# Designing a minibinder for an amino acid transporter

The target is an amino acid transporter from the Terrabacteria group.

Target sequence: MQTDGTDAGEVHTVLDALTAAGCDAWIGGGWGVDALGGRRTPPHRDLDLAIAAEHEPAALQALGRLGYVVETDWRPVRVEVVAGGRGRVDLHRVTFDEAGDGRQAGPLWPKGCFTTGTIVGRPVGCISVEQQLLFHSGYEPRDVDRADLALLRSLTMP

Starting binder sequence: MRERTEAQRRFAEAVEERARESRRLQRQFKARMGLPAEPVTEIFRVFALSPLGVTLDEQVEIYRRARR

Predicted structure:
């Protein structure tokens, strides 16, 4: 396990800093799956956050105050920031239209794709089960992705 | 309810279509970049979260810039 993985405490520290900066954020990826399932797995390597494109500069500044610096710039797709000894955060830019639908370099993010989950007893904004399944369909799954997919599928099946 | 069953069917079809499109783009990207046929999960995770609206040329440019 990498020493710079993002644990649950750091998830809340990051989200609190973003909230203080006026930046709405929604958890995706493995932490998002945990938030939806109401359970905690070992620390994930990355914290994946969807954030409004207009808030990205303020978000980077807020994370910079915590010690996060850009490690890899994949913009406009995403930007990966890291703070040695704390964690790793991937920011995914979303541009919302007048109807409230989100777009990330073109993909449709319907306004119903954000919901509330739970991490260590605290409510957090996160990406819905269905939207997570759609995103996961875009790449070859690793073992950790297969576990996440199994949980996600169990949450959508009657 | 039929509406829910039909919605579930439409969603499953969208997932399958997304997967097919992504595999096609990944093959094209690997060919363009001279990358192995074996899955390179990290690279495809970067583009898989955003491939809808990012052309192959844009993916190549983003990848090359990020590796500089």
């Amino acid at each position: 396990m990498q020493t710079d993985g993002t644990d649950a405490g750091e998830v809340h520290t990051v989200l609190d800093a973003l909230t203080a900066a006026g930046c709405d954020a929604w958890i995706g990826g493995g932490w998002g799956v945990d938030a939806l399932g109401g359970r905690r797995t070992p620390p994930h390597r990355d914290l994946d956050l969807a954030i409004a494109a207009e808030h990205e500069p303020a978000a980077l500044q807020a994370l910079g105050r915590l010690g996060y610096v850009v490690e890899t710039d994949w913009r406009p797709v995403r930007v990966e920031v890291v703070a040695g000894g704390r964690g790793r955060v991937d920011l995914h830019r979303v541009t919302f239209d007048e109807a409230g639908d989100g777009r990330q370099a073109g993909p449709l993010w319907p306004k119903g794709c954000f919901t509330t989950g739970t991490i260590v007893g605290r409510p957090v904004g996160c990406i819905s089960v269905e939207q997570q399944l759609l995103f996961h369909s875009g790449y070859e799954p690793r073992d950790v992705d297969r576990a996440d997919l199994a949980l996600l599928r169990s949450l959508t099946m009657p | 309810m039929r509406e829910r069953t039909e919605a579930q069917r439409r969603f499953a079809e969208a997932v399958e279509e997304r997967a097919r499109e992504s595999r096609r783009l990944q093959r094209q990207f690997k060919a363009r970049m001279g990358l192995p046929a074996e899955p390179v999960t990290e690279i495809f995770r970067v583009f898989a979260l955003s491939p809808l609206g990012v052309t192959l040329d844009e993916q190549v440019e983003i990848y090359r810039r990020a590796r500089r």

All structures and binding outcomes here are computed predictions, not laboratory measurements.

## Step 1

The starting binder has no reliable pose, so Phe11 and Arg18 in its first helix have no assignable contacts. Does F11H/R18H weaken predicted binding?

No, it strengthens it, and this becomes the working design. His11 hydrogen-bonds to the backbone of target Glu130 and touches Glu130 and Leu133, while His18 meets target Leu134 and Ser137. Either histidine, or both, may help seat the binder against this target helix.

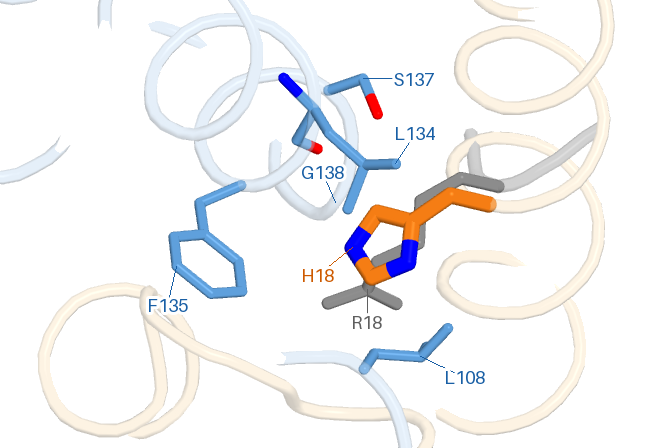
R18H near target Leu134 and Ser137, with the old side chain gray, the new one orange and target residues blue. Each close-up shows one of several predicted models, with close polar atoms joined by dashes; the text counts only contacts that most of the models share.

## Step 2

Binder Glu3, in a loop, and Arg24, in helix 1, make no lasting target contact. With E3R/R24E, should we expect the binder to improve?

Yes, improvement is expected, and both are kept. Neither new residue engages the target, so direct contacts do not explain the gain. Elsewhere, binder Ser22 gains a hydrogen bond to the backbone of target Gly138, while binder Ile43 leaves target Trp74.

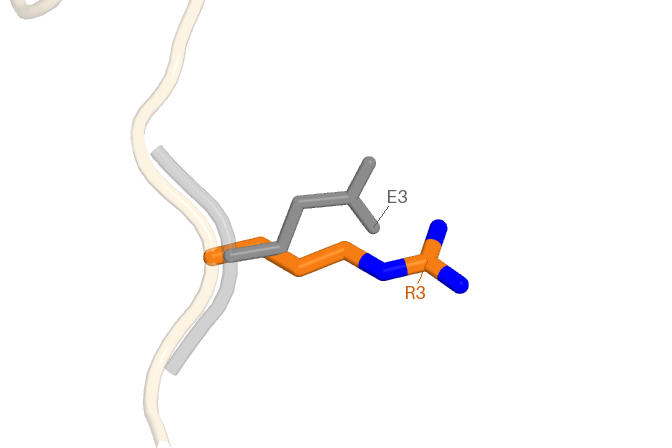
E3R, with no target residue near enough to draw.

## Step 3

Binder Phe47 in helix 2 rests on target Trp74 and Val77, and binder Tyr63 in helix 3 also meets Trp74. Is F47L/Y63M tolerated without loss of predicted affinity?

No, much is lost, and the working design stands. No reliable pose emerges. Both substitutions replace aromatic rings with flexible hydrophobic chains, but the contacts do not establish why this variant fails.

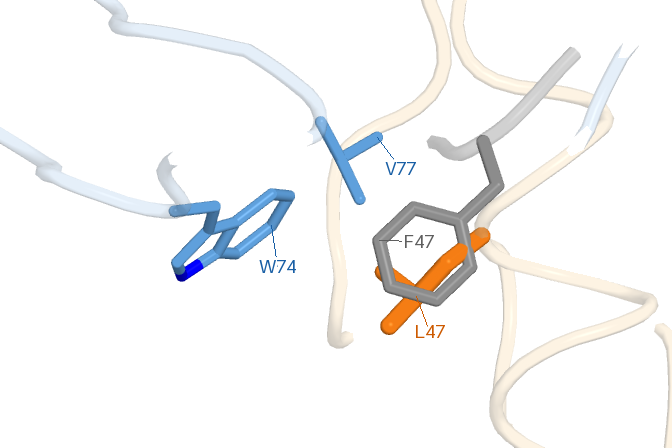
F47L beside target Trp74 and Val77.

## Step 4

In binder helix 2, Thr41 touches target Glu140, and Phe47 touches target Trp74 and Val77. Binder Arg45 forms a salt bridge with target Asp145, hydrogen-bonds to the Glu140 backbone and lies against Tyr139 and the like-charged Arg142. Binder loop residue Leu52 grazes target Gly106. Does T41S/R45K/F47I/L52I leave predicted binding better or worse?

Far worse, with no dependable pose, so none is kept. Lysine retains the charge but may not reproduce arginine's hydrogen bonding, although the other substitutions could also be responsible.

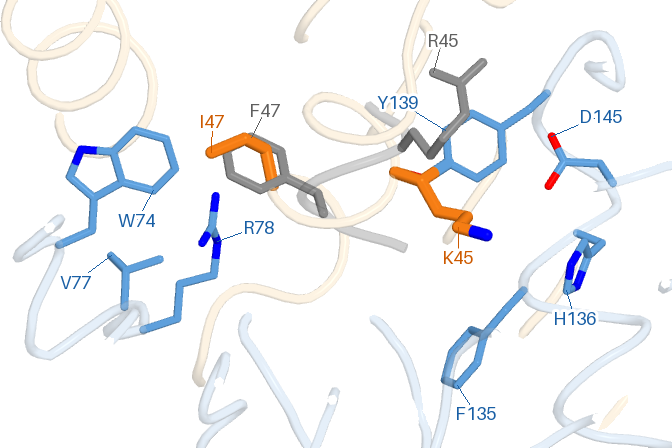
R45K/F47I with target Trp74, Val77, Tyr139 and Asp145.

## Step 5

Binder Val46 in helix 2 contacts target Trp74 and Arg78, its backbone hydrogen-bonding to the latter. Binder Leu52 skims target Gly106, while binder Ile62 and Tyr63 meet target Trp74, with Ile62 also reaching target Pro76. Is the V46D/L52E/I62V/Y63F variant predicted to bind worse?

Yes, far worse, and it is discarded. It has no credible pose. Placing a charged aspartate against the tryptophan ring may be costly, but that effect is not isolated.

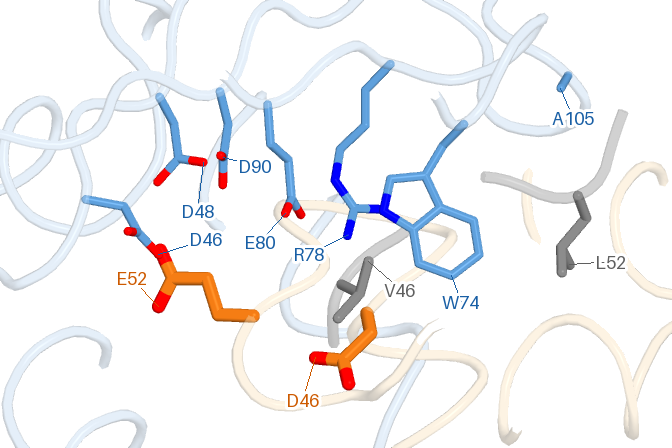
V46D/L52E near target Asp48, Trp74 and Arg78.

## Step 6

Binder His11 hydrogen-bonds to the backbone of target Glu130, and binder Arg45 pairs with target Asp145. Does H11E/R45F weaken predicted binding?

Yes, greatly, and the working design is unchanged. The variant cannot be placed reliably. Glutamate could repel target Glu130, and phenylalanine cannot form a salt bridge, so either might be to blame.

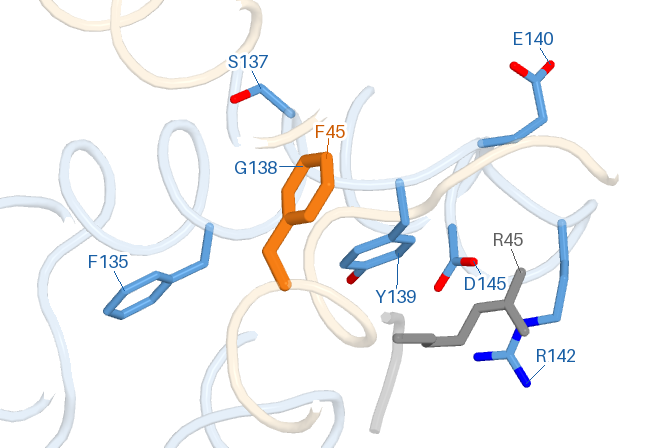
R45F overlaid on the earlier pose, near target Tyr139, Arg142 and Asp145.

## Step 7

Binder Arg10 in helix 1 and Gln59 in helix 3 lack stable contacts, while Phe47 and Tyr63 lean on target Trp74. With R10E/F47L/Q59L/Y63M, should we expect improvement?

Yes, improvement is expected, and all are carried forward. Leu47 contacts target Trp74, Val77 and Arg78, and Met63 meets target Trp74. Binder His18 loses target Ser137, and binder Val46 loses its hydrogen bond to target Arg78.

F47L/Y63M fares badly alone in step 3, so context matters. Glu10 and Leu59 stay off the target and may act through the binder's own fold.

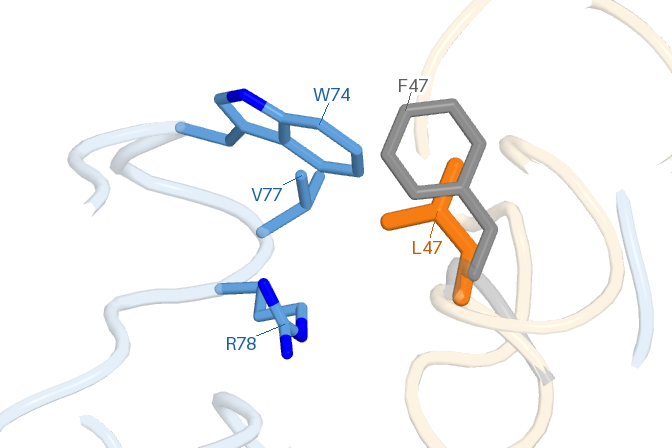
F47L with target Trp74, Val77 and Arg78.

## Step 8

Binder Arg23 in helix 1 has no persistent contact. Binder loop residue Ser50 touches target Val77 and hydrogen-bonds to its backbone and to target His92. Is R23Y/S50N tolerated without loss of predicted affinity?

Yes, and predicted affinity even improves, so both are adopted. Tyr23 lies against target Gly138 and Tyr139 and hydrogen-bonds to the backbones of Tyr139 and Glu140. Asn50 trades serine's contacts for a hydrogen bond to the backbone of target Arg93. The tyrosine's added contacts plausibly contribute to the gain.

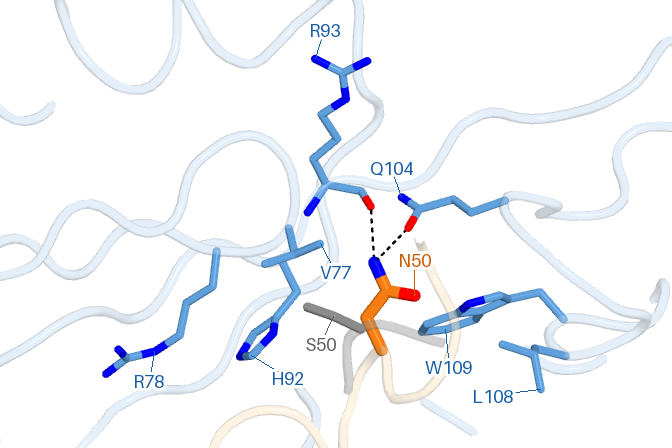
S50N near target Val77, His92 and Arg93.

## Step 9

Binder His11, Ile43 and Arg45 engage target Glu130, Trp74 and Asp145, respectively. Binder loop residue Leu49 nestles among target Ala50, His92, Trp109, Ile127 and Phe135. Does H11D/I43Q/R45Y/L49G leave predicted binding better or worse?

Far worse, with no trustworthy pose, and the variant is dropped. Glycine would vacate a largely hydrophobic pocket, tyrosine would forfeit the salt bridge, and aspartate could repel target Glu130. Their effects cannot be separated.

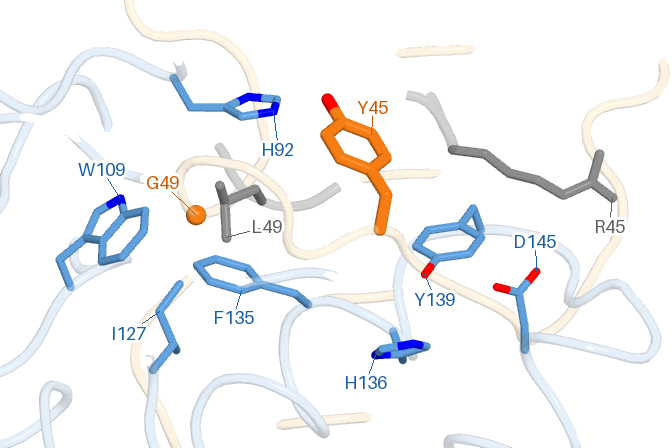
R45Y/L49G overlaid on the earlier pose, near target Trp109, Phe135 and Asp145.

## Step 10

Binder His11, His18 and Ser22 meet target Glu130, Leu134 and Gly138, respectively, and binder loop residue Val54 touches target Val77. Is the H11Y/H18W/S22T/V54I variant predicted to bind worse?

Yes, far worse, so the working design stays. No convincing pose is found. Every substitution adds bulk, which suggests crowding without identifying a culprit.

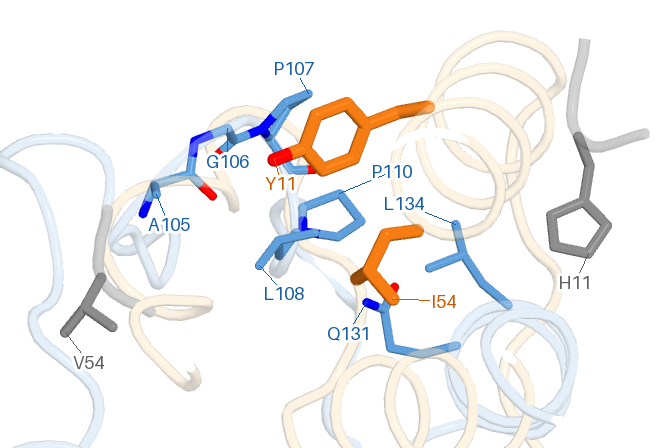
H11Y/V54I overlaid on the earlier pose, near target Leu108, Gln131 and Leu134.

## Step 11

Binder Pro39 in helix 2 and Pro51 in the loop have no regular target partner, while Asn50 bonds to the backbone of target Arg93. With P39D/N50S/P51I, should we expect improvement?

Yes, improvement is expected, and all join the working design. Ser50 recovers its hydrogen bonds to target Val77 and His92, while Asp39 and Ile51 make no lasting contact. Binder Leu52 gains target Trp109 and Phe135, and binder Leu47 loses target Val77. The restored serine, or a loop freed of proline, may improve the fit.

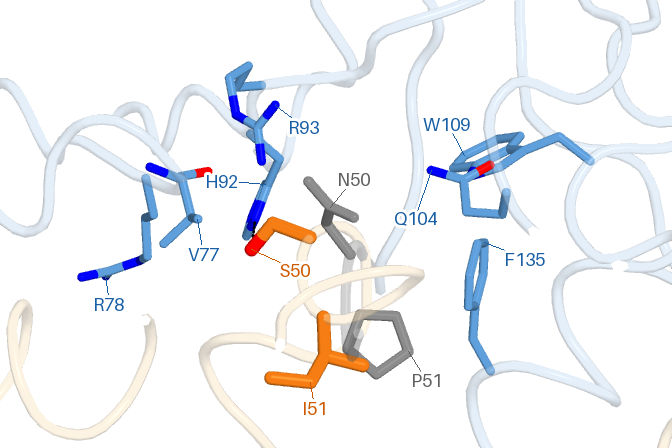
N50S/P51I near target Val77, His92 and Trp109.

## Step 12

Binder His11 bonds to the backbone of target Glu130. Binder Ile62 contacts target Trp74, Pro76 and Val77, and binder Met63 shares Trp74. Does H11F/I62L/M63Y weaken predicted binding?

Yes, severely, and it is set aside. The pose shifts, Phe11 has no stable contact, and Leu62 and Tyr63 touch only target Trp74. Binder Tyr23, Val46 and Leu52 also lose some packing. Losing histidine's hydrogen bond may contribute, as may the altered shape at position 62.

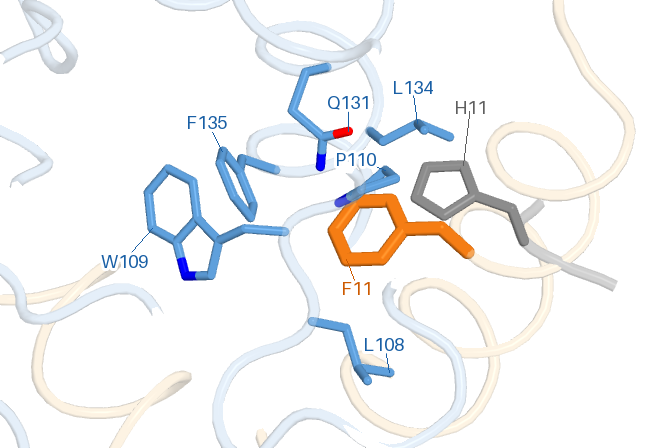
H11F near target Gln131 and Leu134, with the old binder overlaid on the new pose.

## Step 13

Binder His18 touches target Leu134, binder Tyr23 bonds to the backbones of target Tyr139 and Glu140, and binder Asp39 has no steady partner. Is H18F/Y23R/D39T tolerated without loss of predicted affinity?

No, predicted affinity falls, and none is retained. Phe18 reaches target Leu134, Phe135 and Gly138, but Arg23 and Thr39 hold no contact. Binder Val15 loses its backbone hydrogen bond to target Ser137, and binder Leu52 leaves target Phe135. Losing the tyrosine may outweigh the added packing.

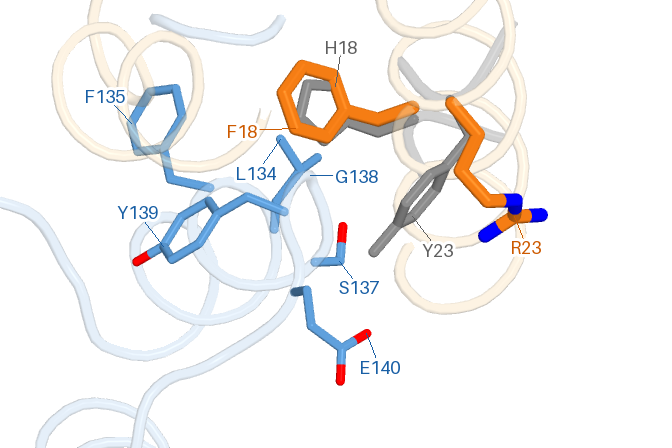
H18F/Y23R with target Leu134, Gly138, Tyr139 and Glu140.

## Step 14

Binder Tyr23 lies along target Gly138 to Glu140, while binder Val54 now only brushes target Val77. Does Y23L/V54A leave predicted binding better or worse?

Worse, so the working design stands. Ala54 still brushes target Val77, but Leu23 makes no lasting contact. The likely cost is the tyrosine's packing and hydrogen bonds, since leucine is shorter and has no hydroxyl.

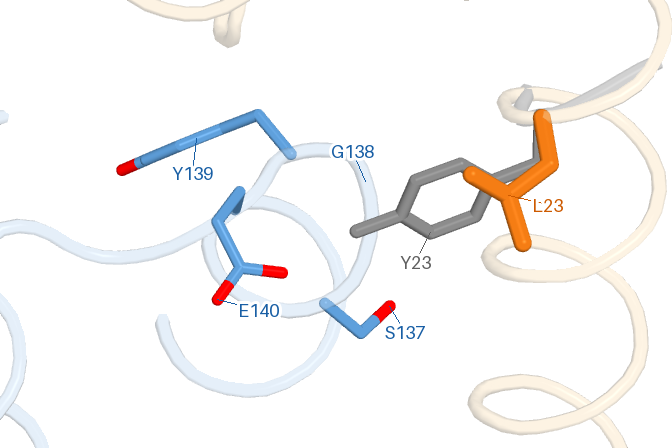
Y23L near target Gly138, Tyr139 and Glu140.

## Step 15

Binder Ala14 in helix 1 grazes target Leu134, and binder Leu52 rests on target Leu108, Trp109 and Phe135. Is the A14L/L52A variant predicted to bind worse?

No, about equally, and the working design is unchanged. Leu14 gains no real packing, and Ala52 keeps only target Leu108. The aromatic contacts of Leu52 appear dispensable.

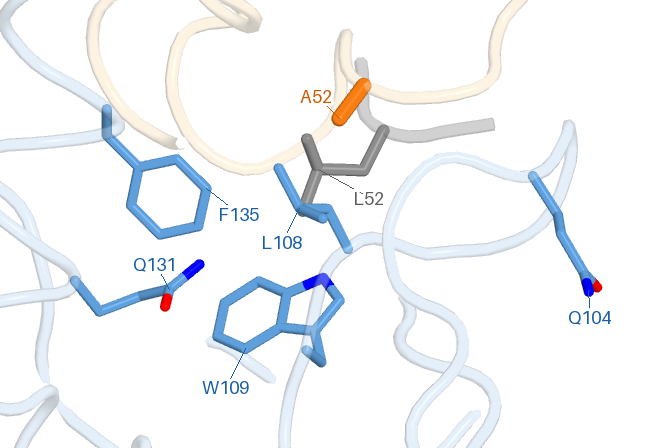
L52A beside target Leu108, Trp109 and Phe135.

## Step 16

Binder Leu47 contacts target Trp74 and Arg78, and binder Leu52 covers target Leu108, Trp109 and Phe135. Does L47M/L52G weaken predicted binding?

No, it looks unaffected, though neither substitution is kept. Met47 meets target Trp74 and Val77, while Gly52 scarcely reaches target Leu108. Methionine seems an adequate hydrophobic replacement, and position 52 apparently needs no side chain.

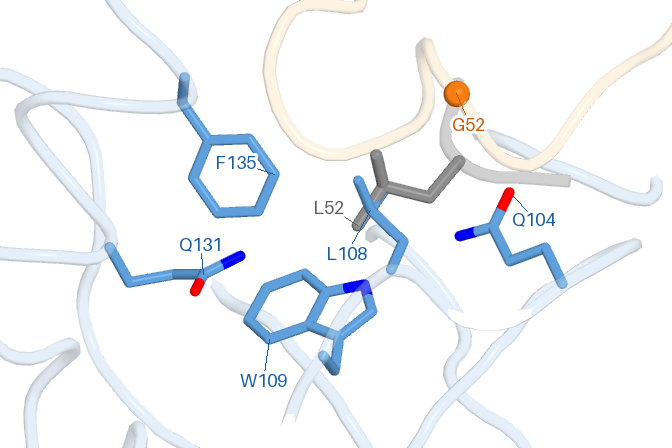
L52G beside target Leu108, Trp109 and Phe135.

## Step 17

Binder Ala19 in helix 1 sits against target Ser137, and binder Leu52 against target Leu108, Trp109 and Phe135. With A19E/L52A, should we expect improvement?

No, expect no meaningful change, so the working design stays. Glu19 keeps target Ser137, and Ala52 keeps target Leu108. Binder Val15 loses its hydrogen bond to target Ser137, and binder Tyr23 its packing on target Gly138, suggesting that neither contact is essential.

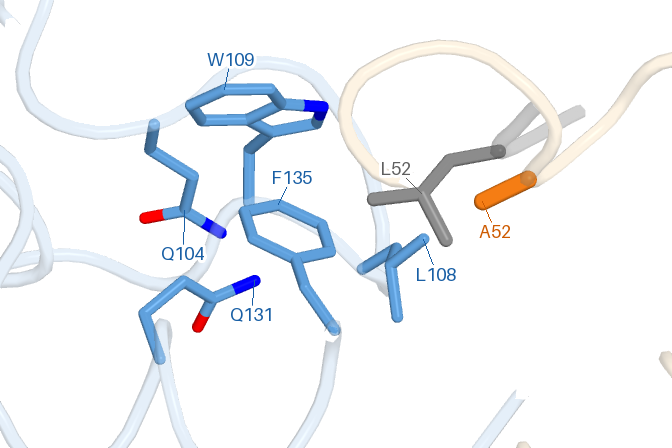
L52A near target Gln104, Leu108 and Trp109.

## Step 18

Binder Ala14 skims target Leu134, and binder Ser50 hydrogen-bonds to target Val77 and His92. Is A14F/S50F tolerated without loss of predicted affinity?

No, the predicted loss is large, and both are rejected. Phe14 meets target Leu134, and Phe50 contacts target Ala50, His92, Val94 and Gln104. The serine's hydrogen bonds vanish, as does that of binder Val15. Extra packing probably cannot replace serine's polar fit, though Phe14 may share the blame.

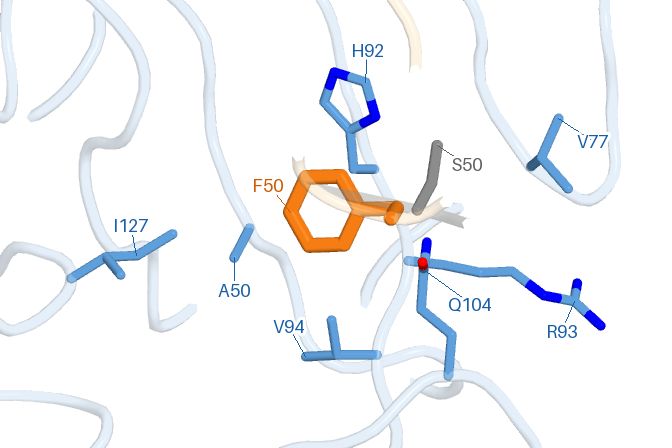
S50F among target Val77, His92, Val94 and Gln104.

## Step 19

Binder Tyr23 and Arg45 both engage target Tyr139 and Glu140, and Arg45 also pairs with target Asp145. Does Y23R/R45A leave predicted binding better or worse?

Far worse, and neither is kept. The binder changes position, with Arg23 against target Ser137 and Gly138 and Ala45 just grazing target His92. Losing the salt bridge and hydrogen bonds together probably loosens the hold on this target loop.

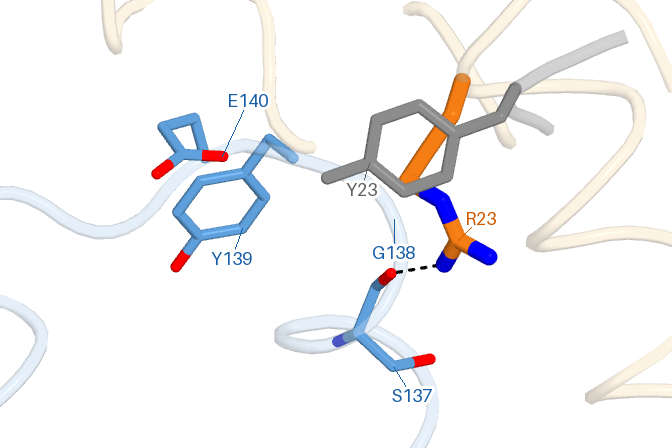
Y23R near target Ser137, Gly138 and Tyr139.

## The final design

The best design overall comes from step 11 and carries E3R/R10E/F11H/R18H/R23Y/R24E/P39D/F47L/P51I/Q59L/Y63M. It is predicted to bind far better than the start, with a confidently modelled interface.

Final sequence: MRRRTEAQREHAEAVEEHARESYELQRQFKARMGLPAEDVTEIFRVLALSILGVTLDELVEIMRRARR

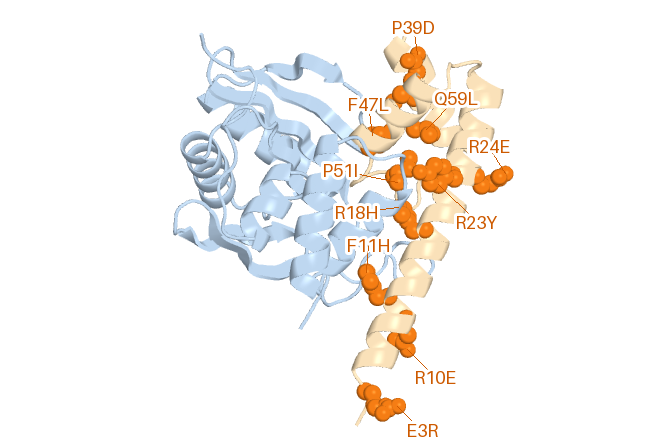
The final complex, with the target pale blue, the binder pale orange and side chains that differ from the start as orange spheres.

## What this target wants

The predictions favor hydrogen bonds to the target's backbone: histidine at binder position 11 for target Glu130, tyrosine at 23 for target Tyr139 and Glu140, and a small polar serine at 50 for target Val77. Arginine at binder position 45 adds a salt bridge to target Asp145.

They also favor hydrophobic side chains at binder positions 43, 46, 47, 62 and 63 around target Trp74, and leucine at 49 beside target Ile127 and Phe135. Binder position 52 tolerates small residues. Because the substitutions come in groups, these individual preferences remain inferences.

On the binder, the predictions argue against acidic residues at 11 or 46, phenylalanine at 11 or 50, glycine at 49, and replacing Tyr23 or Arg45. Added packing that comes at the expense of these polar anchors is best avoided.